Q: What does the starting design look like against its target, biotin carboxyl carrier protein? Here are the sequences.

Target: MSNYLITVNEEELHCNSNDVAILDSIKVDAKTLHVLDKNRAFEVEILHSDFLNKTISLSINGNIYEVKLEDKYDQQVKKMGLLAVTSHKLNEVKAPMPGLIVDVMVKVGQEIVEGTPLFVLSAMKMENIILAQGEGTVKSIEIKKDDAVEKGQLIIEME

Starting minibinder, 81 residues: SNLYDFFKMPSKKEIKEYRKKRQKIVDKALAEKGDKLSEEDLETLKIFAQRVEPFGGGPMQMMISAGQYYEKYFNKKDKNQ

In silico complex, binder last:
Amino acid sequence: MSNYLITVNEEELHCNSNDVAILDSIKVDAKTLHVLDKNRAFEVEILHSDFLNKTISLSINGNIYEVKLEDKYDQQVKKMGLLAVTSHKLNEVKAPMPGLIVDVMVKVGQEIVEGTPLFVLSAMKMENIILAQGEGTVKSIEIKKDDAVEKGQLIIEME
Amino acid sequence: SNLYDFFKMPSKKEIKEYRKKRQKIVDKALAEKGDKLSEEDLETLKIFAQRVEPFGGGPMQMMISAGQYYEKYFNKKDKNQ
Repeated sequence: MSNYLITVNEEELHCNSNDVAILDSIKVDAKTLHVLDKNRAFEVEILHSDFLNKTISLSINGNIYEVKLEDKYDQQVKKMGLLAVTSHKLNEVKAPMPGLIVDVMVKVGQEIVEGTPLFVLSAMKMENIILAQGEGTVKSIEIKKDDAVEKGQLIIEME
Repeated sequence: SNLYDFFKMPSKKEIKEYRKKRQKIVDKALAEKGDKLSEEDLETLKIFAQRVEPFGGGPMQMMISAGQYYEKYFNKKDKNQ
């Protein structure tokens, strides 16, 4: 199964190809569509798109979203440290959004590199695999399976 | 009636420049880390340098859907400070 990494305004989501929701949309004009989601309609304006680099800039109800998509090969090359992405020493990992902890994929003492799967967070009707955005060694894990977390809550402390 | 209307189809020149840029990344990796790369890594680098997503399809929908989901759940009007 193909896995994609989607980044929205610097926050990463991992999607399985089976998790892609069918987008119920109606084109309004050359750069505008309405997306229907249950009893809500969202006005979406495409501000900029770049097919080759898999990026899009959106205005949704006046809020700006910068979206980037990476396929599995982009992700693997990023793990090799070959892309111009700064690999930082992590001091801590915090929850990127509210949700439920579905799984914890690391252990105390484990060495982490950028791209290492850390935990799975159920949010926005999706299971999100949270990947390390830098390197370090796990000092402590502050959550367990089935915990509810808030945005910014400490999940993992690094040495 | 479909989402590819919102993307520009790349020209042959744009694809060539895109692949050239990616090949430079691959060439640097081979020069610096070549003896440490597995066969799987080498195959990944080959595909990375050449692959272009098919124009029109799921990835374009996924990008828009992700933006809409973030607006739905992280709209500042719905999350009063």

A: The binder's opening loop lays Phe6 against target Leu33 and Ile46, and Phe7 against target Phe51. Its first two helices cover target Leu52 and the stretch from Asp71 to Leu83, while its third lies across largely hydrophobic strands. Every structure and binding effect here is computed, not measured.

Q: In round 1, what does F6Y/P59M do to binding?

A: It strengthens predicted binding, so this becomes the template, the design that further substitutions build on. Binder Tyr6 keeps most of the old ring's packing and adds a hydrogen bond to the backbone of target Thr32. At the start of helix 3, Met59 trades target Tyr4 for Phe51 and Lys54 while keeping Leu69. Either the new bond or methionine's longer reach could be helping.

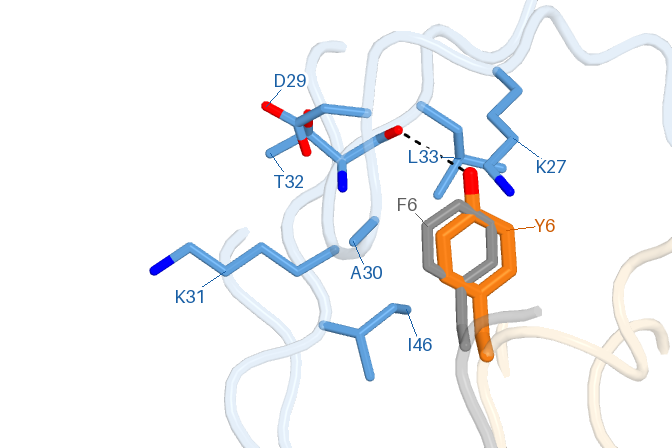
F6Y, with the old side chain gray, the new one orange and target residues, including Thr32, Leu33 and Ile46, blue. In every panel, a dashed line is a polar contact in that particular model; the description keeps to bonds found in a majority of the models.

Q: Is I25R/M63I, in round 2, an upgrade over the template?

A: No, it's a predicted downgrade. In helix 3, Ile63 keeps target Ile56, Val67 and Leu69 but loses Lys54 and Thr55, perhaps because a branched chain fits less readily than flexible methionine. In helix 1, Arg25 brings a charge to a hydrophobic patch, touching target Leu83 instead of Leu82. Either could be responsible.

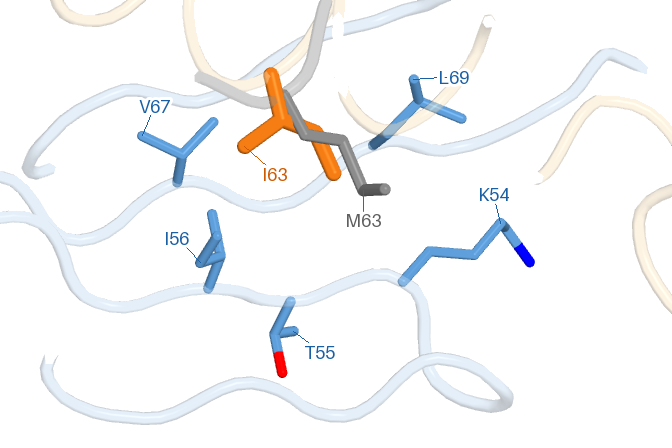
M63I beside target Lys54, Thr55, Ile56, Val67 and Leu69.

Q: In which direction does Q68R/E71D push binding in round 3?

A: Nowhere much in the prediction, so the template stays. In helix 3, Arg68 gives up packing against target Val35 and Phe42 for a salt bridge with Asp37, but binder Lys72 loses its own bridge to that residue, so the exchange may bring little. The shorter Asp71 loses target Phe42 yet still hydrogen-bonds to Asn63 and Tyr65.

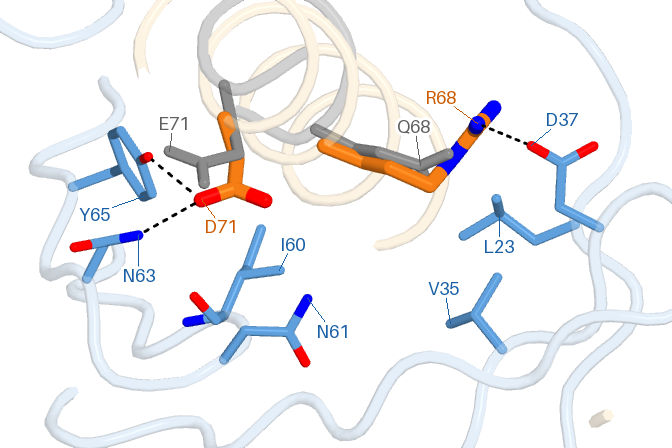
Q68R/E71D near target Val35, Asp37, Asn63 and Tyr65, with the old binder laid onto the new pose.

Q: Does round 4's Y18F/E71M leave affinity intact?

A: Yes, predicted affinity is about the same, and neither substitution is kept. Phe18 in helix 1 still rests against target Leu52 but cannot hydrogen-bond to its backbone. Binder Met71 loses the hydrogen bonds to target Asn63 and Tyr65 while preserving the packing. At both positions, covering the surface may matter more than those bonds.

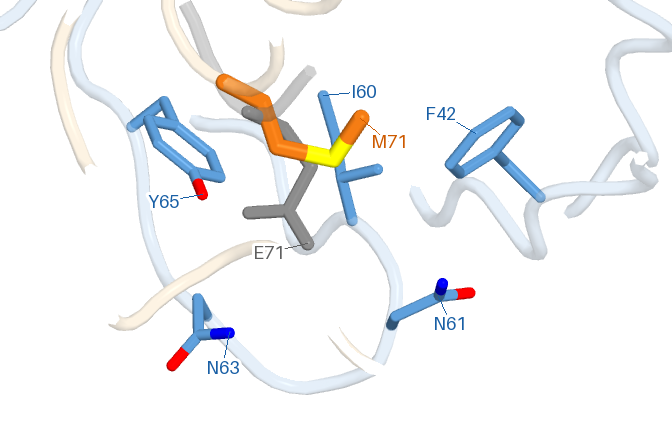
E71M among target Phe42, Ile60, Asn63 and Tyr65.

Q: In round 5, is F48Y/Q68I better, worse or the same?

A: Better, by prediction, and it becomes the template. Binder Ile68 keeps target Val35 and Phe42 and adds Ile60, a nonpolar cluster that plausibly suits it better than glutamine. In helix 2, Tyr48 keeps target Asp74 and Val77 and exchanges Leu83 for Tyr73. The pair's contributions aren't separated here.

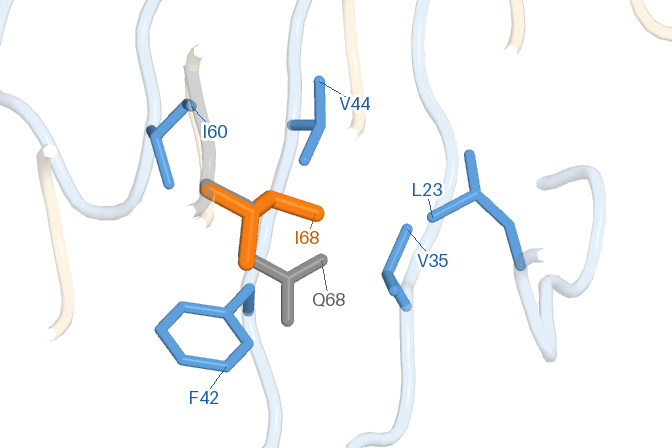
Q68I near target Val35, Phe42 and Ile60, with the old binder superimposed on the new pose.

Q: What does Y18H/Y69W do in round 6?

A: Nothing notable; modelled binding holds steady and the template stands. Binder His18 stays against target Leu52 without the backbone hydrogen bond. In helix 3, Trp69 reaches target Glu11 and Leu13, where tyrosine has no consistent partner, but the extra contact brings the pair no evident gain.

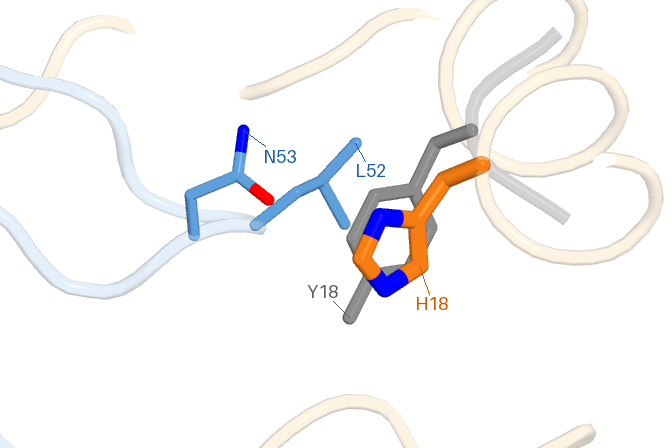
Y18H beside target Leu52 and Asn53.

Q: Is round 7's D41E/Y48F an upgrade?

A: No, it's a predicted sideways move and isn't adopted. In helix 2, Glu41 touches target Met80 just as aspartate does, and Phe48 retains target Tyr73, Asp74 and Val77. The hydroxyl of binder Tyr48 looks dispensable.

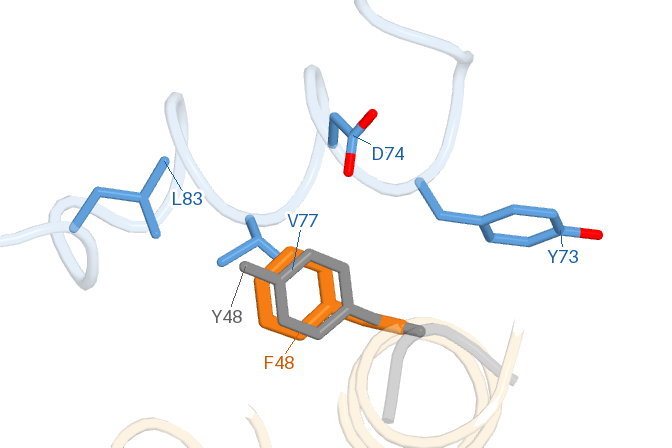
Y48F with target Tyr73, Asp74, Val77 and Leu83.

Q: Which way does F7A/R22E push binding in round 8?

A: Downward, in the model. Binder Phe7 spans target Ser49, Asp50, Phe51 and Ile56, whereas alanine reaches only Phe51. In helix 1, Glu22 turns a salt bridge with target Asp74 into a meeting of negative charges, although binder Arg51 picks up that bridge. Lost packing and repulsion are both plausible causes.

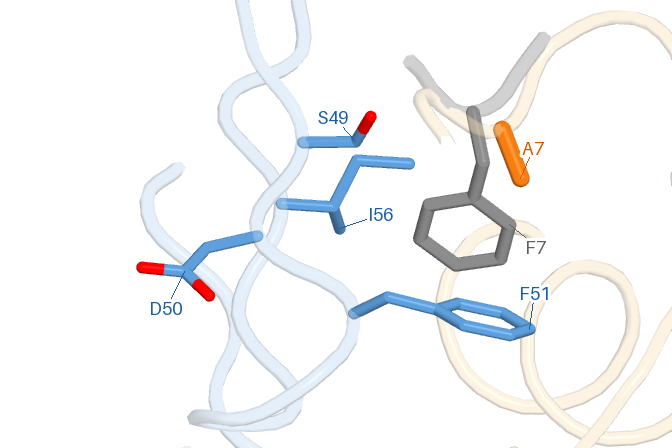
F7A against target Ser49, Asp50, Phe51 and Ile56.

Q: Does affinity survive M63I/G67Y in round 9?

A: No, predicted affinity drops. In helix 3, Tyr67 reaches target Leu23 and Phe42 and hydrogen-bonds to Asp37, but the pose shifts, and binder Ile63 only grazes the target, losing Val67 and Leu69. A ring in place of glycine may keep the helix from seating, though M63I is also suspect after round 2.

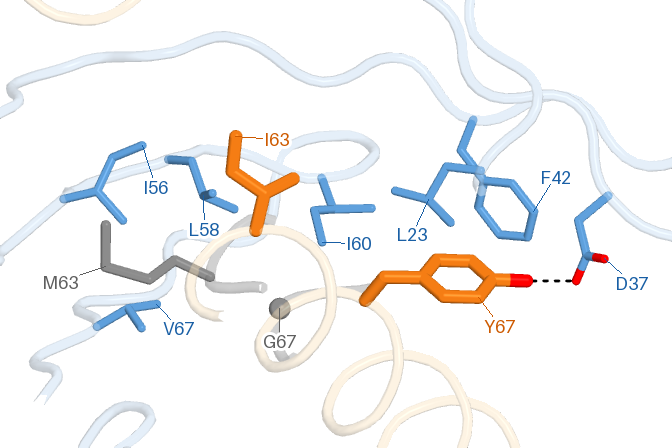
M63I/G67Y among target Leu23, Asp37, Phe42, Ile56 and Val67.

Q: How does round 10's E53F/N75S compare with the template?

A: About the same in predicted binding, so it isn't kept. In the loop before helix 3, Phe53 removes a negative charge near target Asp71 and spreads over Tyr4, Lys54, Leu69 and Asp71. Binder Ser75, like asparagine, only brushes target Asn63 and Tyr65. The contacts don't explain the lack of gain.

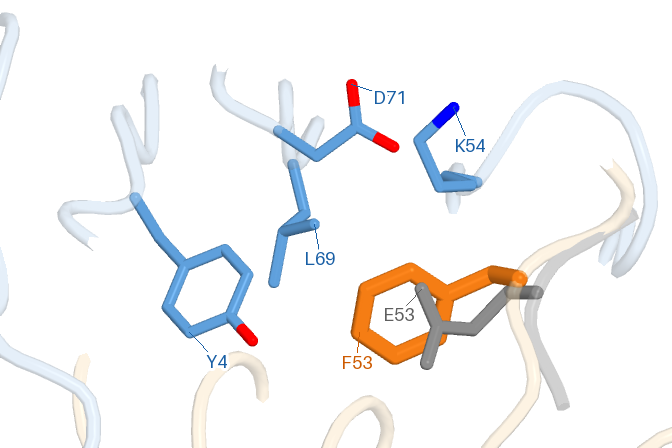
E53F with target Tyr4, Lys54, Leu69 and Asp71.

Q: What does Y48F/M59P do to binding in round 11?

A: Little, by prediction, and the template is unchanged. Binder Phe48 adds target Leu83, while Pro59 exchanges target Phe51, Lys54 and Leu69 for Tyr4; binder Phe55 and Met60 take up contact with Phe51. Both substitutions restore starting residues, hinting that F6Y and Q68I matter more to the earlier gains.

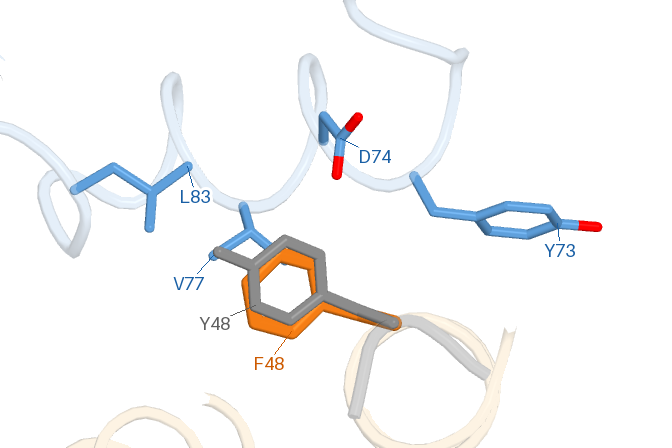
Y48F beside target Tyr73, Asp74, Val77 and Leu83.

Q: Is Y6F/R51N an upgrade in round 12?

A: No, it's a computed downgrade. Binder Phe6 loses the hydrogen bond to the backbone of target Thr32. Just after helix 2, Arg51 pairs with target Asp71 and leans on Tyr73, and the shorter, neutral asparagine does neither. Either loss could matter.

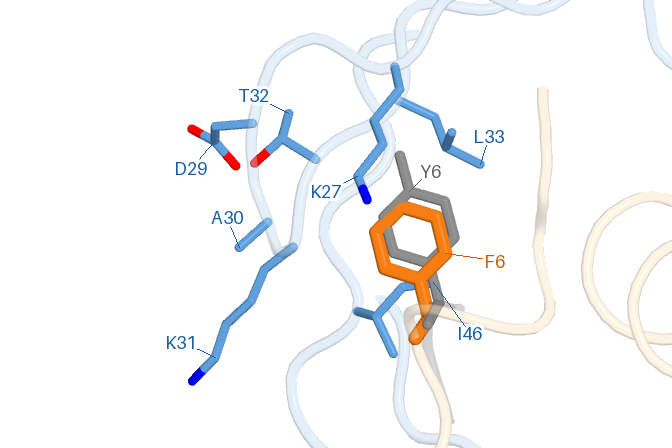
Y6F near target Ala30, Lys31, Thr32, Leu33 and Ile46.

Q: In which direction does round 13's Y18K/Y48F move binding?

A: Sharply downward, in the prediction. Binder Lys18 still touches target Leu52 but hydrogen-bonds to Asn53 instead, and binder Phe48 loses target Tyr73 and Asp74. Since Y48F is tolerated in rounds 7 and 11, suspicion falls on lysine or the combination. Position 18 may need a ring, which phenylalanine and histidine both supply, though the contacts hardly explain so large a fall.

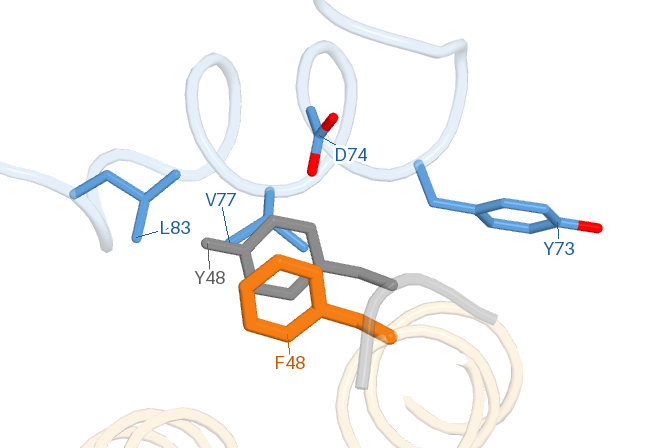
Y48F alongside target Tyr73, Asp74, Val77 and Leu83.

Q: Does Y69T/Y73V, in round 14, leave affinity intact?

A: Yes, expected affinity is intact, and the template stays. Neither binder position holds a lasting target contact before or after, which probably explains why both rings can go.

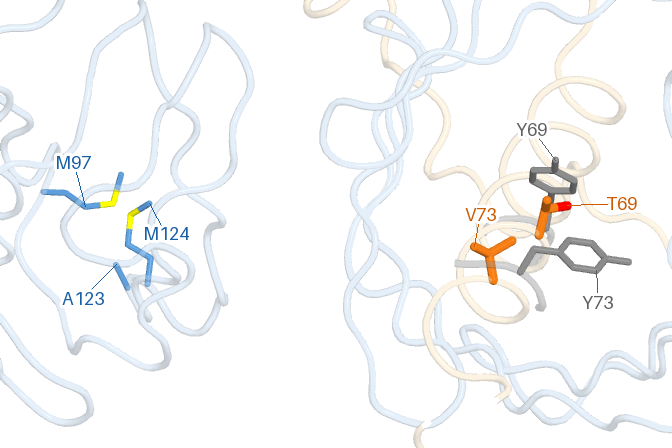
Y69T/Y73V with target Met97, Ala123 and Met124.

Q: Is I25V/F74R better, worse or the same in round 15?

A: The same, as modelled, so it's set aside. The smaller binder Val25 loses its packing against target Leu83. At the end of helix 3, Arg74 touches target Asn63 and hydrogen-bonds to Tyr65, where phenylalanine has no stable contact. The effects may cancel, or both may be minor.

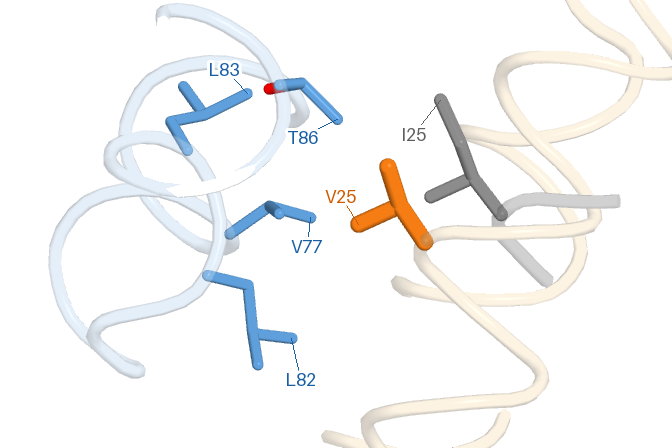
I25V near target Val77, Leu82, Leu83 and Thr86.

Q: What does Y18F/I64A do in round 16?

A: It weakens predicted binding. In helix 3, Ile64 sits among target Leu23, Leu33 and Leu58, and alanine scarcely reaches that surface. Binder Phe18 again loses its hydrogen bond to target Leu52, but round 4 tolerates that, so an underfilled hydrophobic patch is the likelier cause.

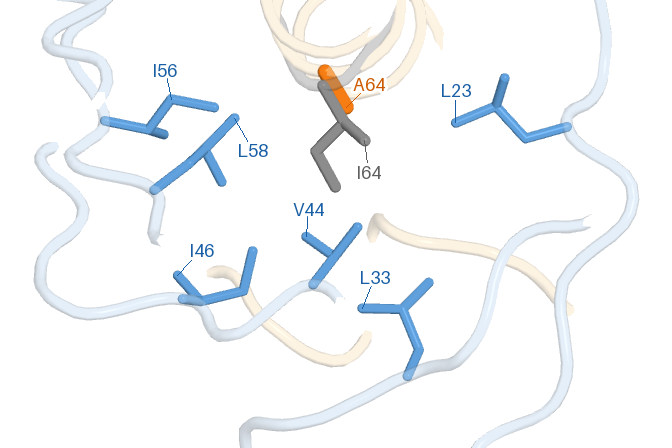
I64A among target Leu23, Leu33, Ile56 and Leu58.

Q: Is round 17's A29L/F55N an upgrade over the template?

A: Yes, a predicted upgrade, and it becomes the template. In helix 1, Leu29 meets target Met80 where alanine touches Leu82, and binder Leu37 joins it, perhaps enclosing the methionine more snugly. Loop position 55 has no persistent contact either way, though a polar residue may suit it better. Neither substitution can take sole credit.

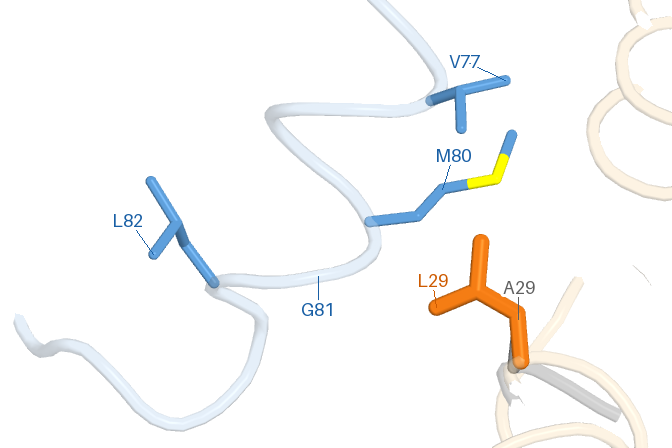
A29L beside target Val77, Met80, Gly81 and Leu82.

Q: Which way does G67W/E71V push binding in round 18?

A: Downward, by prediction. Binder Trp67 contacts target Phe42, Leu58, Ile60 and Tyr65, but its neighbour Ile68 loses Phe42 and Ile60, suggesting competition for the same surface. Binder Val71 also loses those two, along with the hydrogen bonds to target Asn63 and Tyr65. Crowding, shorter reach or both may be responsible.

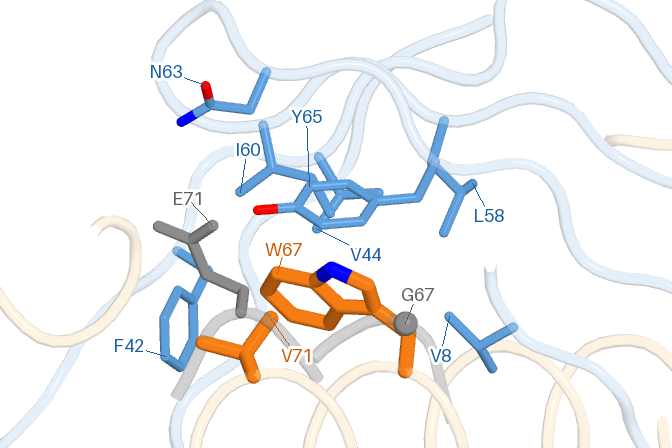
G67W/E71V among target Phe42, Leu58, Ile60, Asn63 and Tyr65.

Q: Which design comes out best overall?

A: The round 17 template, carrying F6Y/A29L/F48Y/F55N/P59M/Q68I. It is predicted to bind far better than the start, with a confidently modelled interface.

Its sequence: SNLYDYFKMPSKKEIKEYRKKRQKIVDKLLAEKGDKLSEEDLETLKIYAQRVEPNGGGMMQMMISAGIYYEKYFNKKDKNQ

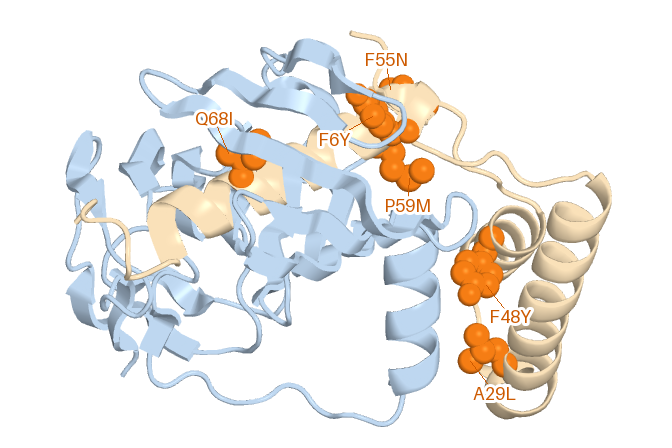
The whole final complex, with the target pale blue, the binder pale orange and side chains that differ from the start as orange spheres.

Q: What does this target want from a binder?

A: The predictions favor well-fitted hydrophobic packing with a few polar anchors, though paired substitutions make each assignment an inference. In the binder's opening loop, they favor Tyr6 by target Thr32 and an aromatic Phe7 by target Phe51. Further along, they favor a ring at 18 against target Leu52, leucine at 29 by target Met80, and tyrosine or phenylalanine at 48 over target Val77. Binder Arg22 and Arg51 complement target Asp74 and Asp71.

Along helix 3, they favor flexible Met63, hydrophobic Ile64 and Ile68, tiny Gly67, and a side chain at 71 that reaches target Ile60 and Tyr65. The changes to avoid are those found in designs with weaker predicted binding: alanine at 7 or 64, lysine at 18, loss of arginine at 22 or 51, isoleucine at 63 and a bulky ring at 67.